Design review of a minibinder against a luciferase-like protein

An arginine stands out on one of the target's helices, a charged residue among the hydrophobic side chains beside an exposed strand. The target is a luciferase-like protein from Bacteroidota, possibly a single domain of it, and the binder is a 73-residue miniprotein.

Target sequence: MEIGIDSFASAMYGTHNTLSSVDAMEQLLDRIELADQVGLDVFGIGEHHKKEFLDSATAIILSAASARTKRIHLTSAVTVLSAAVRVYQNFATLDLISKGRAEIVVGRGSSIEAYPLFRFELKDYDQLFKEKLGLLLKIRDNEFVTWSGRYRPALNNLPVYPRTVVTNNVGP

Starting design: MVRFRLMYGGDVLWARSKDPSNAPEMRRLGKRQASIVLKAFYPDDEDVTEENLNLRYVDDDDDDDDDEIRIKL

Folding the sequences together gives this model.
């Protein structure tokens, strides 16, 4: 049996409290630490790009949480596939910091308000998601990547670093 | 796979098991664990009690794997 929680960062967290953004972030980290102490298996954070939220950079928040936790797995819930190379690098870094507790969840329910910020068009949503997921998986499985697609320049036998805990133990 | 979800205040507590025979125990334990966690997360909310929390079964014939993909690193 696996028990988890998917949460978020907001100064409007809770029905009766309005917090400063600094206090909201501190209290989120306290909640993640508590979830680890009470024996939850997974803590997820949503990625949002609206004024009510403080969680556009989930891997950074989760990396801070990883230093205060011991066993809980730390995941997005869900990641906007902005740039597959940078998404991989951020979560691979979280994986190293957390000693193998990083996870990524992607999905069609990801925050679409980010699309203009990353120069993507909503009409291309399905093709963008499919292409970026394909690249992310290729980067996970291959240190050196040869890839081409519609929405970004091709990669020609280029390495992506860092690697995850599991892939760091794999020799050349 | 047996799955439960509870949405409260924008948070989603969830539980899952590969053994569907555990469903009655998961429901009882899920309500208890949800009340403990949500009391800590919403300390001023008097409506957070084991009696007031309702965990919902997620129907296994609903193939929603297309909506969310967990990536192993």
């Amino acid at each position: 049996m696996e028990i988890g929680i998917d949460s978020f960062a907001s100064a409007m967290y809770g029905t009766h409290n309005t917090l400063s953004s600094v206090d909201a972030m501190e209290q989120l980290l306290d909640r993640i630490e508590l979830a680890d102490q009470v024996g939850l298996d997974v803590f997820g954070i949503g990625e949002h790009h609206k004024k009510e939220f403080l969680d556009s950079a989930t891997a950074i928040i989760l990396s801070a949480a990883s230093a205060r936790t011991k066993r809980i797995h730390l995941t997005s819930a869900v990641t906007v596939l902005s740039a597959a190379v940078r998404v991989y690098q951020n979560f691979a870094t979280l994986d190293l910091i957390s000693k193998g507790r990083a996870e990524i969840v992607v999905g069609r329910g990801s925050s679409i308000e980010a699309y203009p910020l990353f120069r993507f068009e909503l009409k291309d949503y399905d093709q963008l998601f499919k292409e970026k997921l394909g690249l992310l998986l290729k980067i996970r499985d291959n240190e050196f990547v040869t890839w081409s697609g519609r929405y970004r320049p091709a990669l020609n036998n280029l390495p992506v670093y860092p690697r995850t805990v599991v892939t760091n133990n794999v020799g050349p | 796979m047996v799955r439960f979800r509870l949405m409260y205040g924008g948070d989603v507590l969830w539980a899952r098991s590969k053994d569907p025979s555990n469903a009655p125990e998961m429901r009882r334990l899920g309500k208890r664990q949800a009340s403990i966690v949500l009391k800590a997360f919403y300390p001023d909310d008097e409506d957070v009690t084991e009696e007031n929390l309702n965990l919902r079964y997620v129907d296994d014939d609903d193939d929603d794997d297309d909506d969310e993909i967990r990536i192993k690193l």

The structures and binding effects described here may be plausible, but all were computed and none measured.

In the starting model, the binder's second strand paired with target residues 2 to 6, and its third with target residues 104 to 106. Its first helix placed Phe41 against that arginine, the target's Arg31. Replacements stayed in the design only where noted.

The first trial made Phe41→Tyr in that helix, where the phenylalanine packed against the target's Ile5, Arg31, Leu34 and Phe43. The model suggested that affinity stayed about where it was. Tyrosine touched target Tyr13 and Arg31 and hydrogen-bonded to Ser7, perhaps offsetting the hydrophobic packing it gave up.

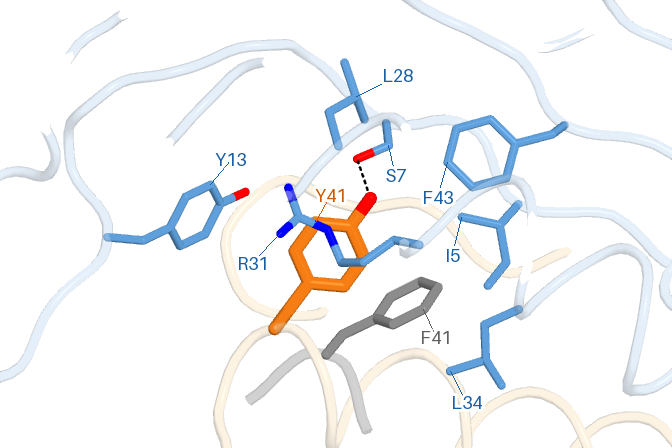
Phe41→Tyr near target Ser7, Tyr13 and Arg31, with the old side chain gray, the new one orange and target residues blue. Here and below, any dashes link polar atoms that lie close in one sampled model; the text counts only contacts that most of the models share.

The second trial combined Val12→Trp in the second strand with Leu29→Phe in the first helix. The valine shared a backbone hydrogen bond with target Asp6, and the leucine grazed target Met1. Adding the pair loosened the predicted grip. The backbone bond survived and phenylalanine packed on target Met1 and Ile3, so the contacts did not explain the loss.

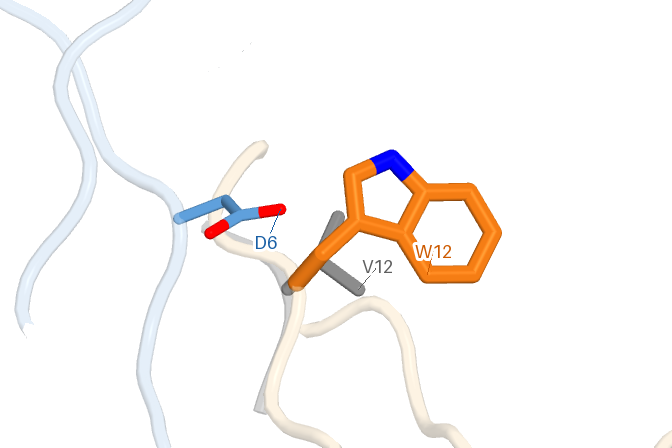
Val12→Trp beside target Asp6.

The third trial made Trp14→His and Leu73→Trp. In the second strand, Trp14 covered target Glu2, Gly4 and Val42 and hydrogen-bonded to Gly4 and Asp6. The terminal Leu73 sat among target Phe91, Ala102, Ile104 and Thr164. Computed binding deteriorated against the best design so far. Histidine kept both bonds but left Glu2 and Val42. The new tryptophan touched more of the target but lost a backbone bond to Thr164, while binder Ile71 left target Val106 and Leu136. Lost coverage or crowding could have been responsible.

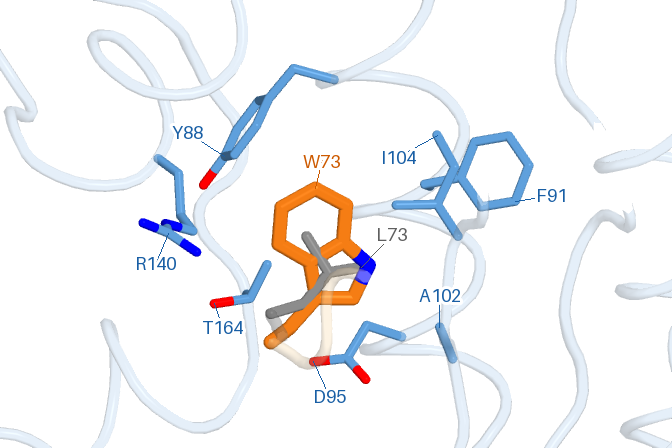
Leu73→Trp among target Tyr88, Phe91, Asp95 and Ile104.

The fourth trial paired Ala15→Leu in the second strand with Ile69→Val in the third. The alanine hardly reached target Glu2 and Ile3, and the isoleucine made a backbone bond to target Val106. This variant was predicted to associate more readily and became the best design so far, carrying both replacements forward. Leucine packed on target Met1 and Ile3, valine kept the backbone bond, and binder Lys72 gained a salt bridge to target Glu103. Added hydrophobic contact may have helped, though neither replacement was tested alone.

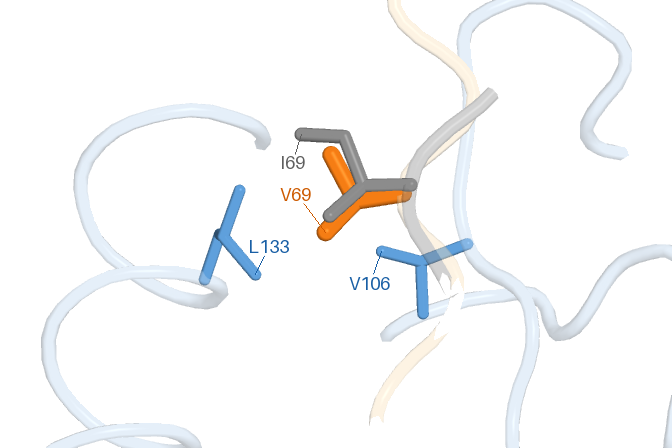
Ile69→Val with target Val106 and Leu133.

The fifth trial made Gly9→Phe, in a loop skimming target Phe8, Tyr13 and Gly14, and Glu68→Ile, where the third strand rested on target Val78 and Val105. Predicted binding deteriorated sharply. Neither new side chain packed closely, and binder Asp11 lost packing on target Ile5 and Ser7. Both replacements apparently added hydrophobicity without finding a surface to bury it against.

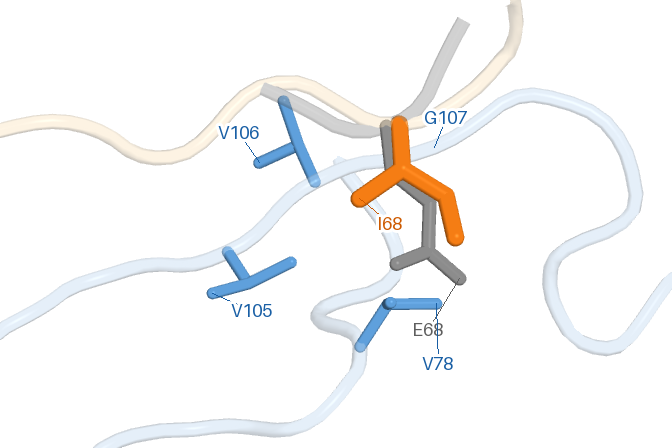
Glu68→Ile near target Val78, Val105, Val106 and Gly107.

The sixth trial introduced Leu15→Tyr and Ile71→Tyr. Leu15 lay on target Met1 and Ile3, while Ile71, in the third strand, nestled among target Ile104, Val106, Leu136, Leu137 and Arg140. The model put affinity far lower than before. Tyr15 kept only Ile3, and Tyr71 reached target Leu133 but stopped packing on Ile104, Leu136 and Arg140. Rigid rings with polar tips may have fitted these largely aliphatic surfaces poorly.

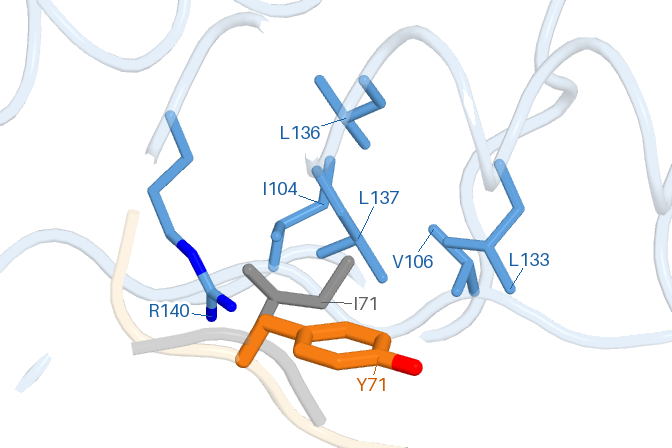
Ile71→Tyr among target Ile104, Val106, Leu133, Leu136, Leu137 and Arg140.

The seventh trial made two loop replacements, Gly9→Ala and Asp67→Pro. The glycine lay loosely by target Phe8, Tyr13 and Gly14, and the aspartate formed a salt bridge with target Arg108. Together they left the predicted grip essentially unchanged. Alanine remained peripheral and proline still packed on Arg108, suggesting that the salt bridge was dispensable.

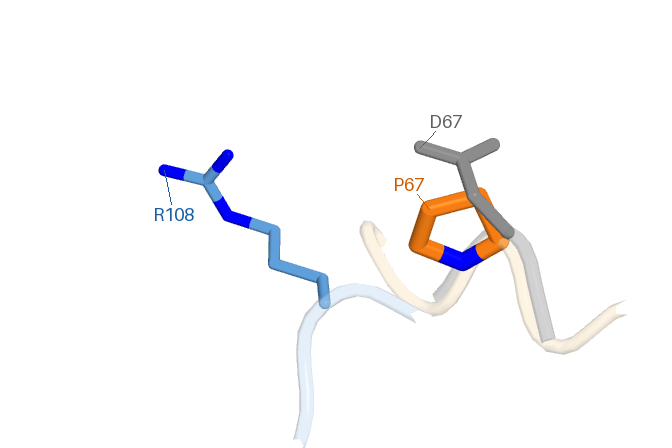
Asp67→Pro beside target Arg108.

The eighth trial made Val69→Thr, at the residue whose backbone bonded to target Val106. Computed binding held steady. Threonine kept that bond, and its similar branched shape probably sufficed at a position that acted through its main chain.

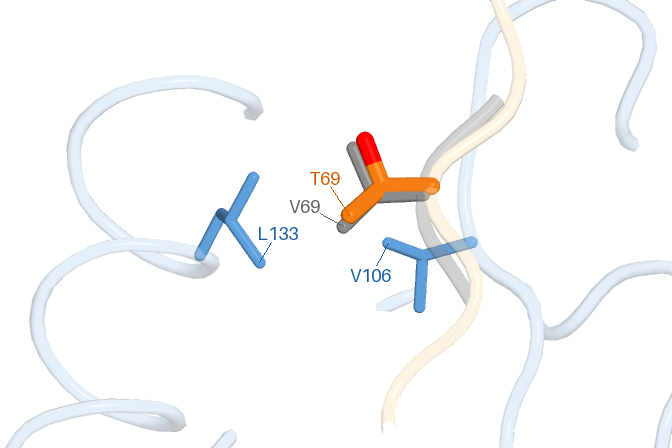
Val69→Thr with target Val106 and Leu133.

The ninth trial made Val37→Ala in the first helix, where the valine only brushed target Val38 and Leu40. The variant was expected to associate about as readily as the best design so far. Alanine packed on Leu40, so a methyl group seemed enough here.

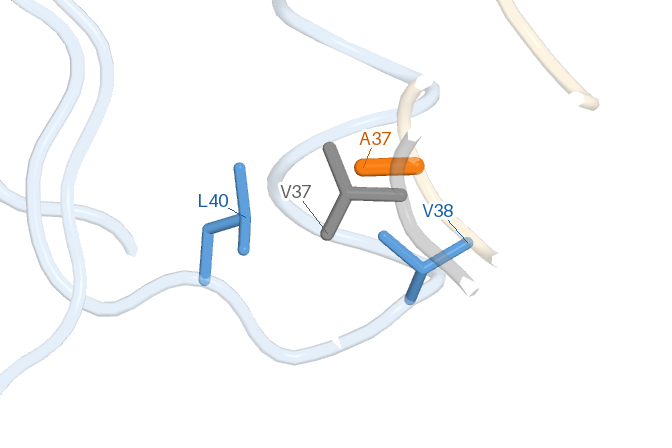
Val37→Ala near target Val38 and Leu40.

The tenth trial made Ala40→Gly in the same helix, removing a methyl group that rested on target Leu34. Binding was predicted to improve, and this became the best design so far, with Gly40 carried forward. Glycine scarcely touched Leu34, while binder Val37 now packed on target Leu40. The helix may have settled more comfortably, although the contacts offered no clear explanation.

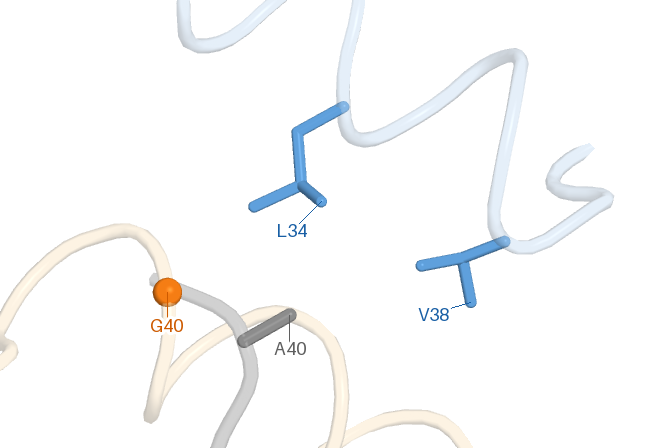
Ala40→Gly near target Leu34 and Val38.

The eleventh trial combined Phe41→Ile and Leu73→Ile. Phe41 occupied its patch of target Ile5, Arg31, Leu34 and Phe43, and Leu73 its hollow by target Phe91 and Ile104. The model suggested much lower affinity. Ile41 touched only Arg31. Ile73 kept most of the leucine's contacts, but binder Ile71 again left target Val106 and Leu136. Either the missing ring or the disturbed tail could have mattered.

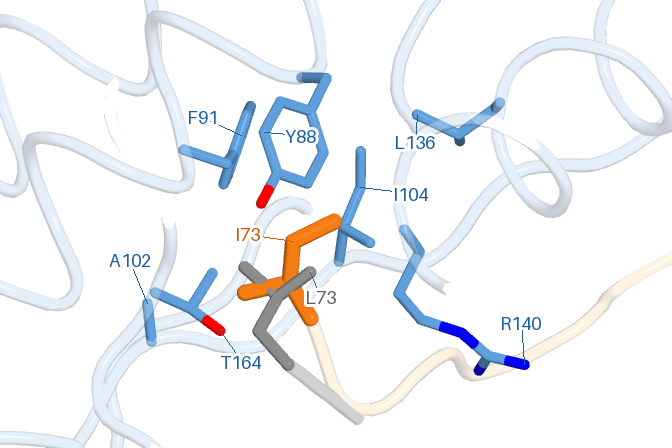
Leu73→Ile among target Tyr88, Phe91, Ala102, Ile104 and Thr164.

The twelfth trial made Phe41→Arg, at the same patch, and Arg70→His, where the third strand's arginine lay on target Val105 and formed a salt bridge with Glu103. The pair greatly loosened the predicted grip. Arg41 packed on target Phe8, Tyr13 and Arg31, bringing like charges together, and histidine lost the salt bridge. Both electrostatic changes looked unfavorable.

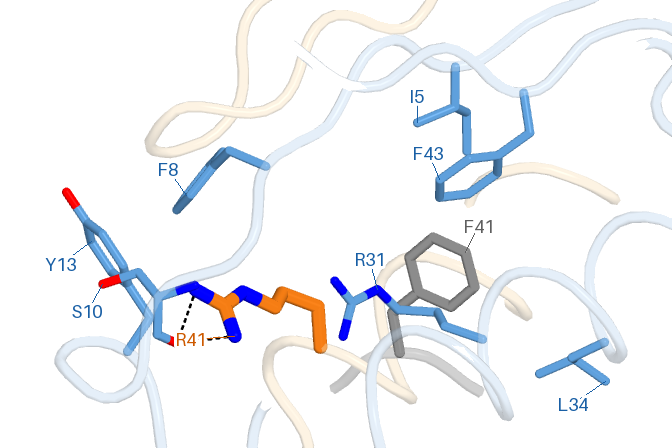
Phe41→Arg near target Phe8, Tyr13 and Arg31.

The thirteenth trial made Leu29→Glu, where the helix leucine now packed on target Met1. Computed binding held about level. Glutamate also lay against Met1, probably because its methylene groups could supply the contact at this edge of the site.

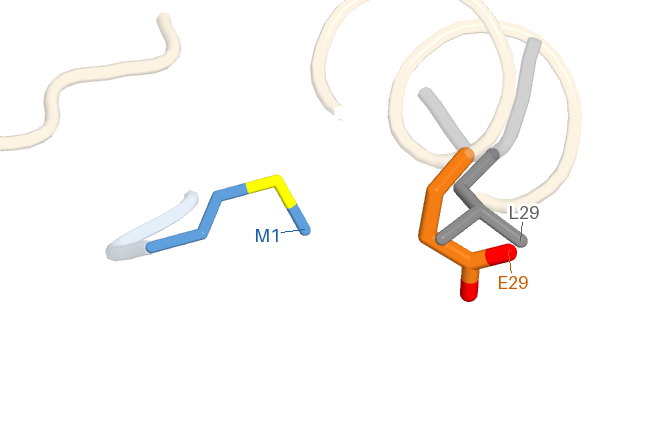
Leu29→Glu beside target Met1.

The fourteenth trial paired Phe41→Arg with Glu68→Lys, changing the ring beside target Arg31 and the glutamate on target Val78 and Val105. The variant was predicted to associate far less readily. Lysine kept both valine contacts, while Arg41 again left the hydrophobic patch and sat close to Arg31. Two large losses sharing Arg41 cast suspicion on it, though it was never tested alone.

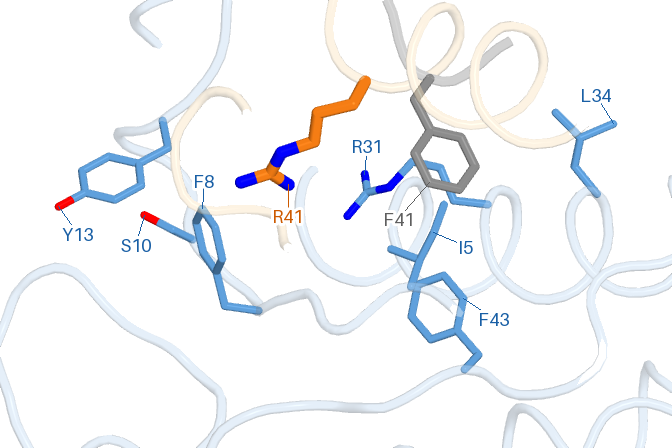
Phe41→Arg with target Ile5, Phe8, Tyr13, Arg31, Leu34 and Phe43.

The fifteenth trial made Trp14→Ser, removing the indole that covered target Glu2, Gly4 and Val42 and bonded to Asp6. Predicted binding fell steeply. Serine kept only the backbone bond to Gly4. Binder Arg16 also lost its salt bridge to target Glu2, and binder Phe41 left target Phe43. The broad ring probably filled the space over the glycine and steadied neighboring contacts.

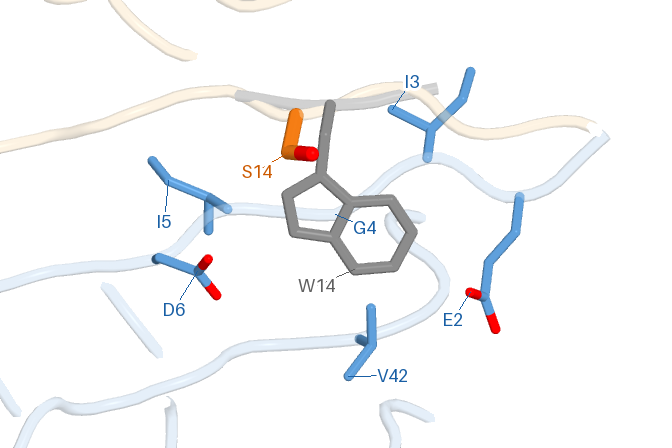
Trp14→Ser over target Glu2, Gly4, Asp6 and Val42.

The best design overall came from the tenth trial and carried Ala15→Leu, Ala40→Gly and Ile69→Val. It was predicted to bind far better than the start, with a confidently modelled interface.

Final design: MVRFRLMYGGDVLWLRSKDPSNAPEMRRLGKRQASIVLKGFYPDDEDVTEENLNLRYVDDDDDDDDDEVRIKL

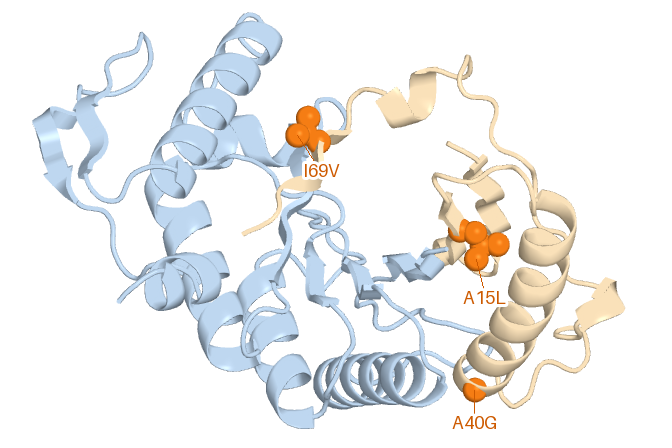
The final complex, with the target pale blue, the binder pale orange and side chains that differ from the start as orange spheres.

The predictions favored a binder that paired with both target strands and covered the hydrophobic surfaces beside them. The clearest preference was for tryptophan at binder position 14, over target Gly4 and Val42. Evidence drawn mostly from paired replacements also favored an aromatic ring at binder position 41, aliphatic side chains as in Leu15, Ile71 and Leu73, and Arg70 opposite target Glu103. Glycine was preferred to alanine at binder position 40, while positions 29, 37, 67 and 69 tolerated some change. The predictions argued against shrinking Trp14, placing positive charge beside target Arg31, and adding bulky rings at the binder's tail or at its lightly touching edges.